# Side-chain replacements in a minibinder for a bacterial oxidoreductase

The target is a bacterial deazaflavin-dependent oxidoreductase of the nitroreductase family.

Target sequence: MAMAKLKRALEEVEITVTGRRSGRDRSLLVWFVQEDDRLFLLPLKGTDTEWYRNVLKTPTIRLAAGGAEATATATPTTDPARVSEVVEKFRTKHGADVARYYEKFDAAVEVPLA

Starting binder sequence: MTPLEKLQDFERRMKALIKRPLSKADNARGQAYLQALIDAIAAIKAGRPDMRAVRSLIIKSSEFLYEKKS

Backbone model:
């Protein structure tokens, strides 16, 4: 149920991560790409992105869209080949706007949902 | 939430944010985001939105609000 409803969320997913300083849960809207039982995220400012830095400390992430929720463990990466793969997934889904709006492409996050 | 509802929520939160003590640069960015949110809402209500710009504004506003809320 949650996986199918997350796929129906077309552009944004709400992610909830633990603040690395406060220990409190905080939420924001981000773009995503989902393939099968994996979800991919790109931080807007690459490694300087606050939610990405929070994930580095506490990789538990909650995802919510279309009335569905899932909790998973995020797998961040700075490997250029892996980051490039995720960027191409984002360009396929969101088009040329990715290059215009993202400030850096030096990090990505994979979230296995199964 | 519809794109309009998301923009309206961010407008309220951005208005609140820029009243707080921020650096000069952060206040300027917050004011710019607020103006962009106001303009996007007006364009949707007038039936002439640039939806590519709206989609970008949603994620950038969300990130900025997240970054500066603490």
């Amino acid at each position: 149920m949650a996986m199918a409803k997350l796929k129906r969320a077309l552009e944004e997913v709400e992610i909830t991560v633990t603040g690395r300083r406060s220990g409190r849960d905080r939420s924001l809207l981000v773009w995503f790409v989902q393939e099968d039982d994996r979800l991919f995220l790109l931080p807007l400012k690459g490694t300087d992105t606050e939610w990405y830095r929070n994930v580095l400390k506490t990789p538990t992430i909650r995802l919510a869209a279309g009335g569905a929720e899932a909790t998973a463990t995020a797998t961040p990466t700075t490997d250029p080949a892996r980051v490039s793969e995720v960027v191409e997934k984002f360009r396929t889904k969101h088009g040329a706007d990715v290059a215009r709006y993202y400030e850096k492409f030096d990090a990505a996050v994979e979230v296995p949902l199964a | 939430m519809t794109p309009l509802e998301k923009l309206q929520d961010f407008e309220r939160r951005m208005k609140a944010l820029i009243k707080r003590p921020l650096s000069k640069a952060d206040n300027a960015r917050g004011q710019a985001y607020l103006q962009a949110l106001i303009d996007a809402i007006a364009a949707i209500k007038a039936g002439r939105p640039d939806m590519r710009a709206v989609r970008s504004l949603i994620i950038k506003s969300s990130e900025f609000l997240y970054e500066k809320k603490s």

However plausible, the structures and binding effects described here are computed predictions, not measurements.

## Contacts around the target's L29 and K45

Is the F10I/S62W version a better binder than the parent sequence, here the starting design?

Prediction: No, it is a poorer binder. Position 10, on the binder's first helix, loses steady contact with the target's L29. On the third helix, W62 rests against target L28 and L29 but lacks serine's hydrogen bond to the L29 backbone. Either loss could matter.

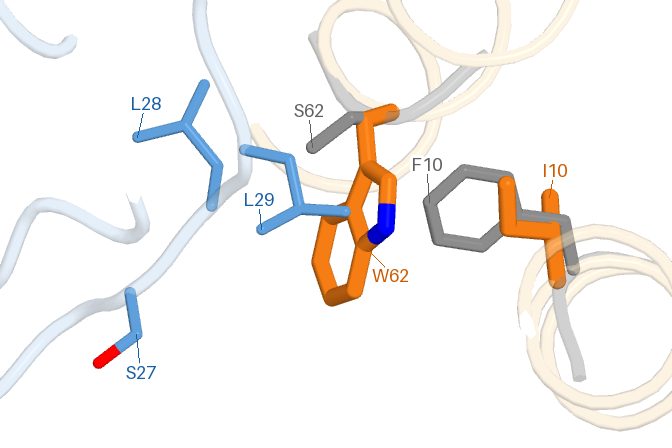
F10I/S62W near target S27, L28 and L29, with old side chains gray, new ones orange and target residues blue. In every panel, a dashed line is a polar contact in that particular model; the text follows the consensus of the predictions, so the two can differ.

Should the R29H/S62E variant bind worse than the parent sequence?

Prediction: Yes, far worse. The replacements remove a second-helix positive charge near the target's like-charged K45, along with the hydrogen-bonding serine. The variant cannot be placed reliably, so its contacts offer no explanation.

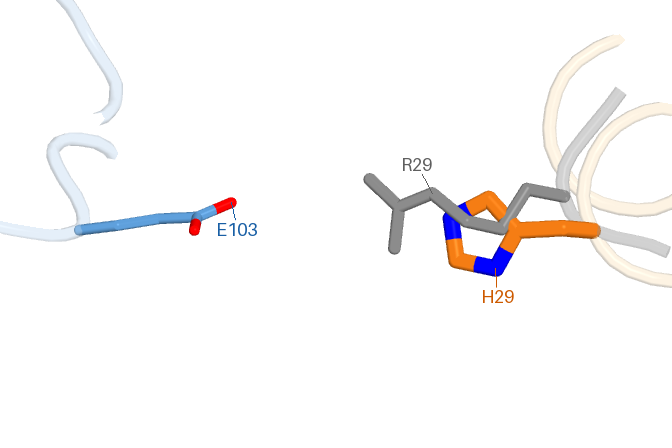
R29H overlaid on the parent's pose, with target E103.

## The two ends of the third helix's contact surface

Would R52Y/Y66H bind the target less well than the parent sequence?

Prediction: Yes, less well. Binder position 52 trades a salt bridge with target D97 for packing against Y101 and a hydrogen bond to the H94 backbone. The smaller ring at binder position 66 loses target S27 but adds a hydrogen bond to the W51 backbone. The two effects cannot be separated.

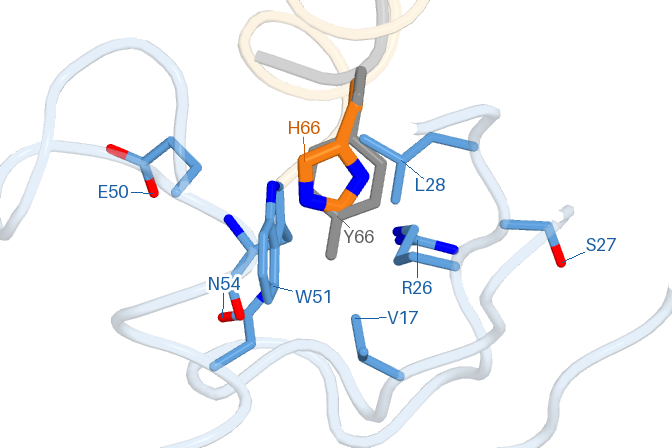
Y66H among target R26, S27, L28, E50, W51 and N54.

Does R55Y hurt binding?

Prediction: Yes, it hurts. Tyrosine still lies against the target's loop residue E11 but, being uncharged, cannot keep arginine's salt bridge to it. The binder's E67 also loses contact with target E50.

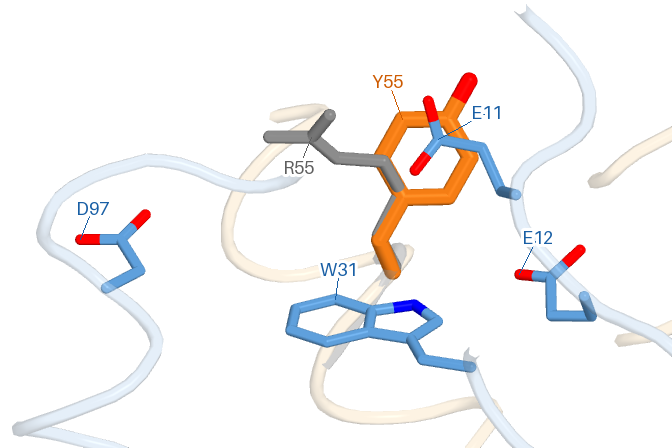
R55Y beside target E11, E12, W31 and D97.

Is the R55H variant a weaker or stronger partner for the target?

Prediction: Apparently neither, and the parent sequence stays. Histidine gives up the same contacts as tyrosine but adds a hydrogen bond to target E12, which may compensate.

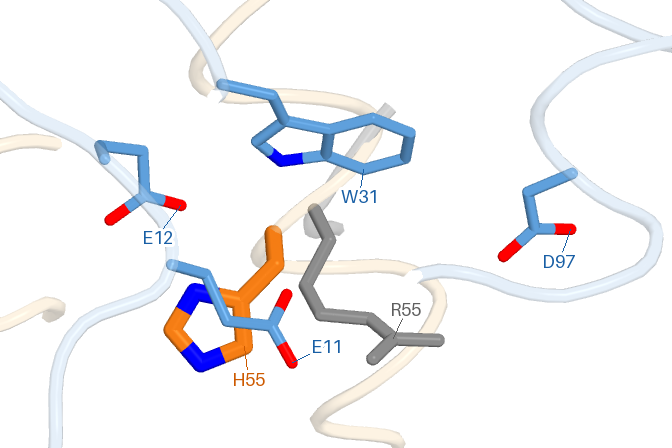
R55H beside target E11, E12, W31 and D97.

## The middle of the third helix and its neighbours

Does R55M/I59L weaken the interaction with the target?

Prediction: Yes, greatly. The binder's L59 meets target V30 and W31 as isoleucine does, and its R52 gains a backbone hydrogen bond to target Y101. The binder's M55 touches target E11 but makes no polar bond to that acidic patch, a plausible but unisolated cause.

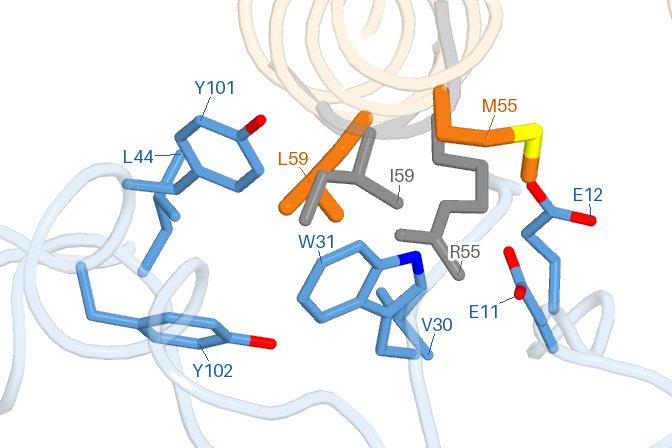
R55M/I59L with target E11, E12, V30 and W31.

Is the S62F/L65N version a better binder than the parent sequence?

Prediction: No, it is much poorer. In the parent, S62 bonds to the target's L29 backbone, while L65 only grazes target R26. A bulky ring may suit the serine's place badly, but there is no dependable bound structure to show it.

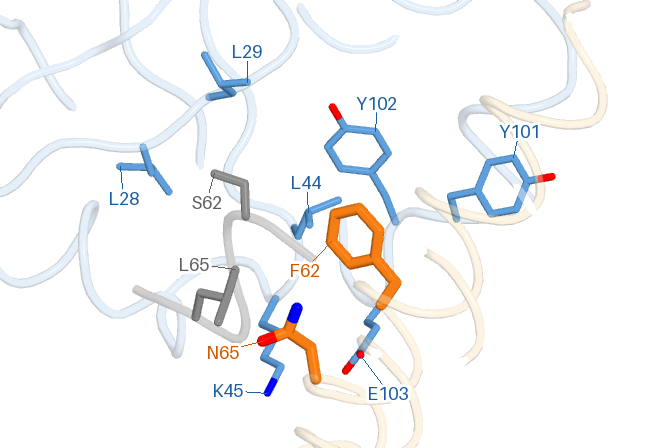
S62F/L65N overlaid on the parent's pose, with target L28, L29, L44 and K45.

Should R52N/S62M bind worse than the parent sequence?

Prediction: Yes, far worse. It removes both the charge that pairs with target D97 and the small hydroxyl side chain beside target L29. Where the new side chains would sit is uncertain.

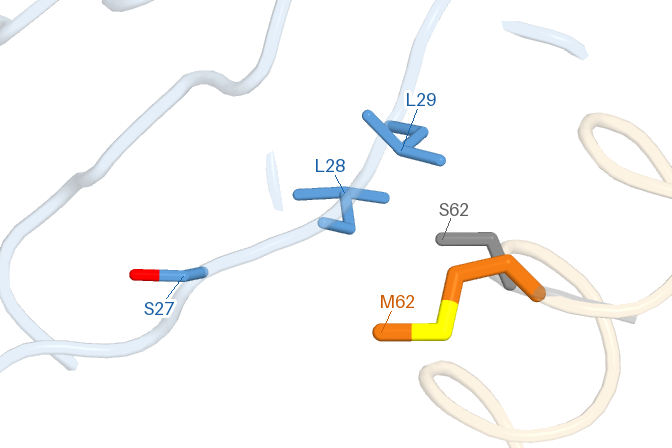
S62M near target S27, L28 and L29.

Would the E63I variant bind less well than the parent sequence?

Prediction: Yes, much less well. Both side chains lean on the target's loop residue L44, so the contacts do not explain the drop. The site may prefer an acid, given the target's nearby K45.

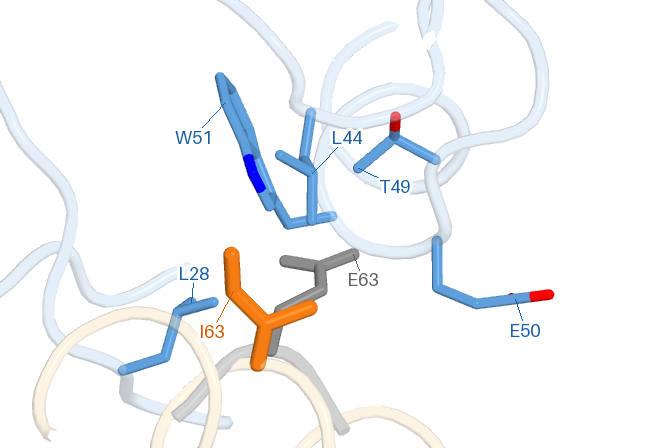
E63I with target L28, L44, T49, E50 and W51.

Does I59M/Y66M hurt binding?

Prediction: Yes, badly. The binder's M59 keeps target W31 and exchanges V30 for Y102, while the binder's E63 gains target L28. Methionine at 66 loses target S27, E50 and the hydrogen bond to N54. A flat ring may fill that site better, though either replacement could be responsible.

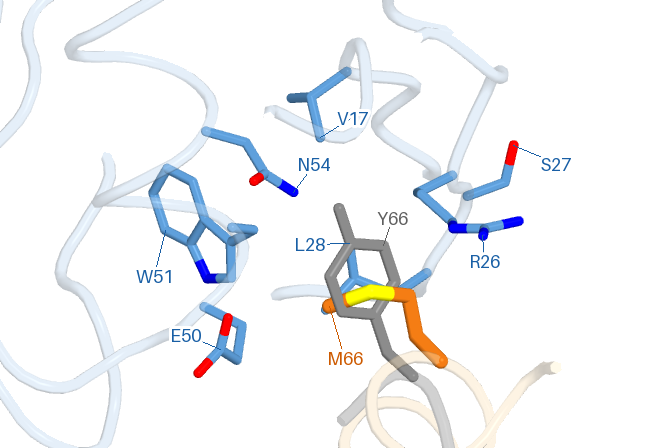
Y66M among target R26, S27, L28, E50, W51 and N54.

Is I59R/Y66I a weaker or stronger partner for the target?

Prediction: Much weaker, it appears. It puts a charge where the parent meets the target's hydrophobic V30 and W31, and removes the ring beside target L28 and W51. Both could be costly, but the new contacts cannot be reliably modelled.

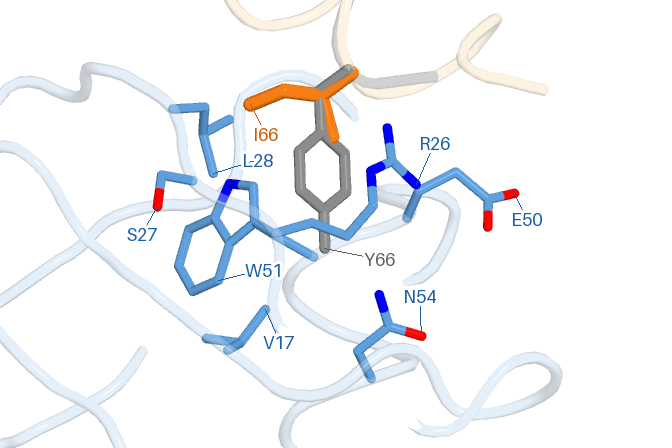
Y66I overlaid on the parent's pose, with target R26, L28, E50 and W51.

Does E63F/L65R weaken the interaction?

Prediction: Yes, severely. The acid beside target L44 becomes a large ring, and a leucine at the interface's edge becomes positively charged. No trustworthy binding arrangement emerges, leaving the cause open.

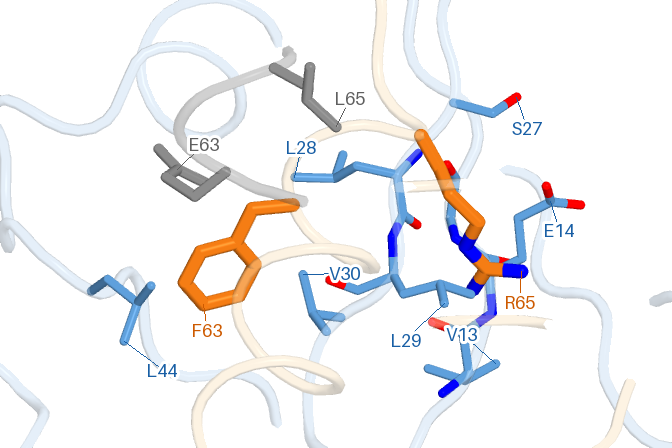
E63F/L65R overlaid on the parent's pose, with target S27, L28, L29 and L44.

Is the I59L/E63D version a better binder than the parent sequence?

Prediction: Yes, far better, and it becomes the parent sequence. The binder's L59 keeps target W31, leaves V30 and reaches the loop residues L44 and Y102. The binder's D63 retains its charge and its contact with target L44 on a shorter side chain. Leucine makes neither new contact in R55M/I59L, so the shorter acid may help it settle, but neither replacement is tested alone.

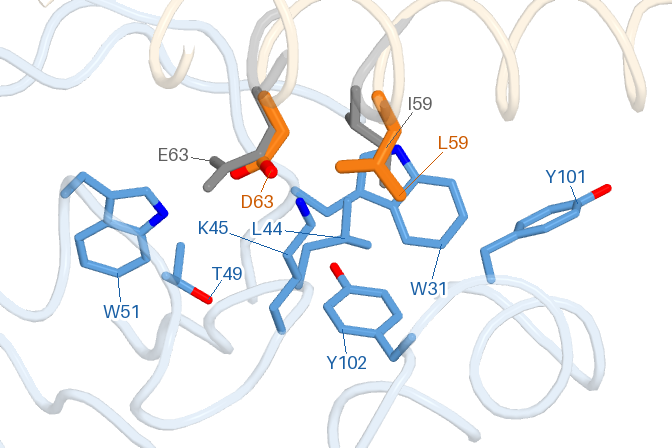
I59L/E63D with target W31, L44, K45 and Y102.

## The surface facing the target's Y101

Should S56V bind worse than the parent sequence, which now carries I59L/E63D?

Prediction: Yes, worse. Valine keeps serine's contact with target Y101 and adds W31, but the binder's L59 slips from target L44 and Y102 back to V30. The branched side chain may disturb how the third helix sits.

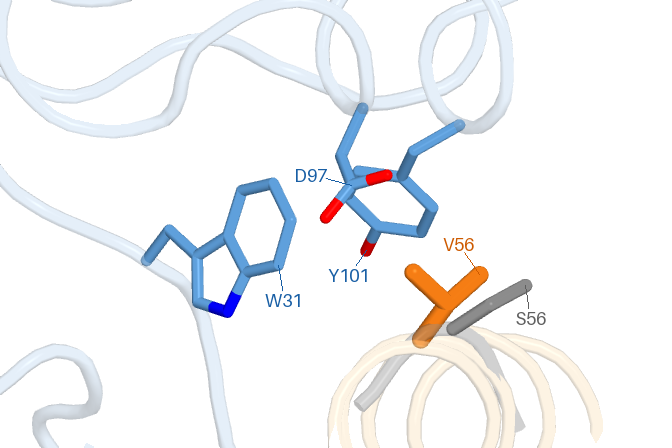
S56V beside target W31, D97 and Y101.

Would S56G bind less well than the parent sequence?

Prediction: No, it would bind better, and it is carried forward. Glycine only brushes target W31 and Y101, yet the binder's K60 gains packing against target L44 and a salt bridge with E103. Removing the side chain may let the helix sit closer.

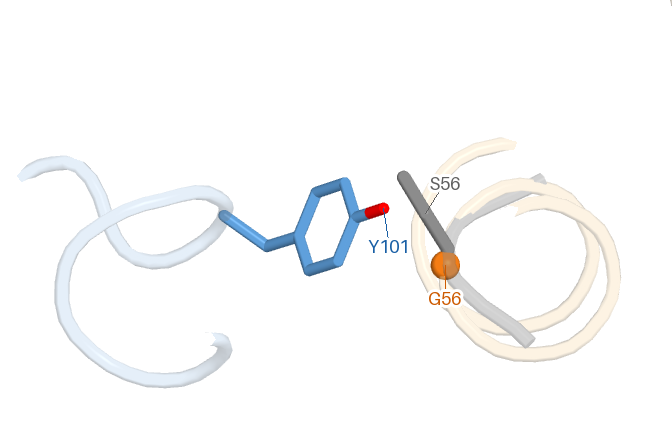
S56G beside target Y101.

## Around the target's W51, L44 and L29

Does R55H/Y66F hurt binding?

Prediction: No, it helps, and both replacements join the parent sequence. The binder's H55 again trades the salt bridge with target E11 for a hydrogen bond to E12. Without a hydroxyl, the binder's F66 loses the bond to target N54 but adds packing against V17 and S27. Since R55H alone is neutral in an earlier parent, Y66F is the likelier contributor.

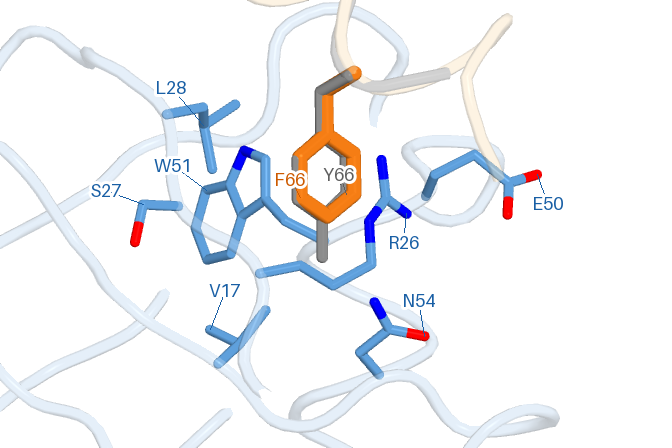
Y66F among target V17, R26, S27, L28, W51 and N54.

Is the D63W variant a weaker or stronger partner for the target?

Prediction: Much weaker, it appears. Tryptophan touches target L44 and K45, and the binder's L59, E67 and K69 gain contacts. However, its K60 loses the salt bridge to target E103, and its F66 loses target V17 and a backbone hydrogen bond to R26. Added bulk, lost charge or both may outweigh the gains.

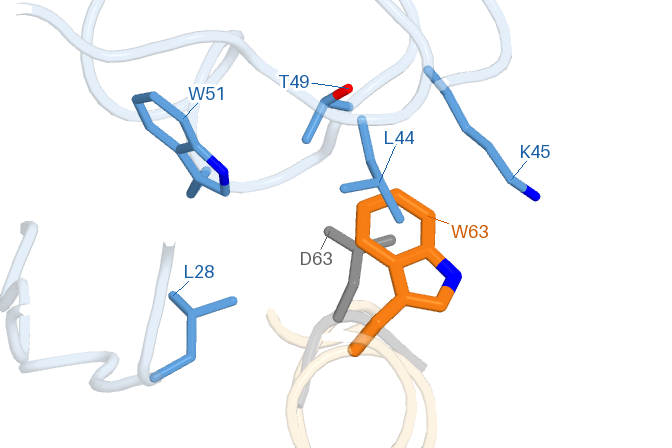
D63W with target L28, L44, K45, T49 and W51.

Does F10L weaken the interaction?

Prediction: No, it is essentially unaffected, and the parent sequence stays. Leucine loses steady contact with target L29, while the binder's H55 gains a backbone hydrogen bond to target W31. The ring seems dispensable here, which tentatively points to S62W as the problem in F10I/S62W.

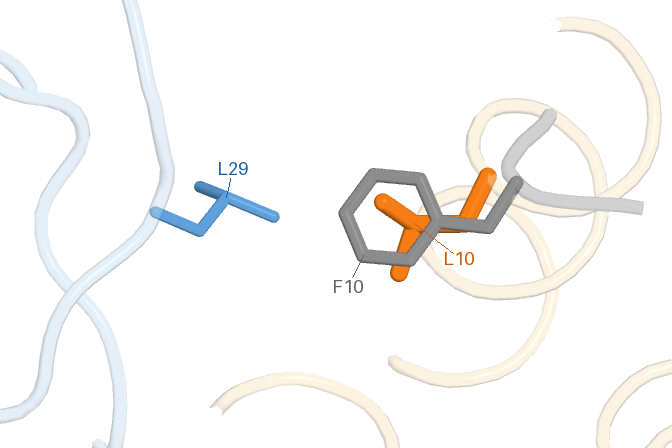
F10L near target L29.

## The whole interface

The best design carries R55H/S56G/I59L/E63D/Y66F and is predicted to bind far better than the start.

Final sequence: MTPLEKLQDFERRMKALIKRPLSKADNARGQAYLQALIDAIAAIKAGRPDMRAVHGLILKSSDFLFEKKS

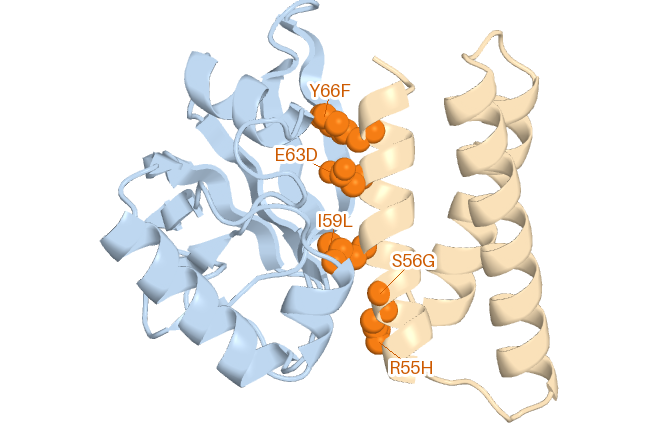
The final complex, with the target pale blue, the binder pale orange and side chains that differ from the start as orange spheres.

What does this target want from a binder?

The predictions favor an interface carried by the binder's third helix. Position 66 suits an aromatic ring, probably best phenylalanine, against target V17, R26 to L28, E50 and W51. Leucine at 59 together with aspartate at 63 suits the target's loops around W31, L44 and Y102. Glycine at 56 appears to help the binder's K60 reach target E103, while arginine or histidine at 55 supplies a polar bond to target E11 or E12.

The predictions disfavor hydrophobic side chains at binder position 63, valine at 56 and tyrosine at 55. Every variant that replaces serine at 62 or removes the ring at 66 also fares worse, although always alongside another replacement, so keeping both is the cautious choice.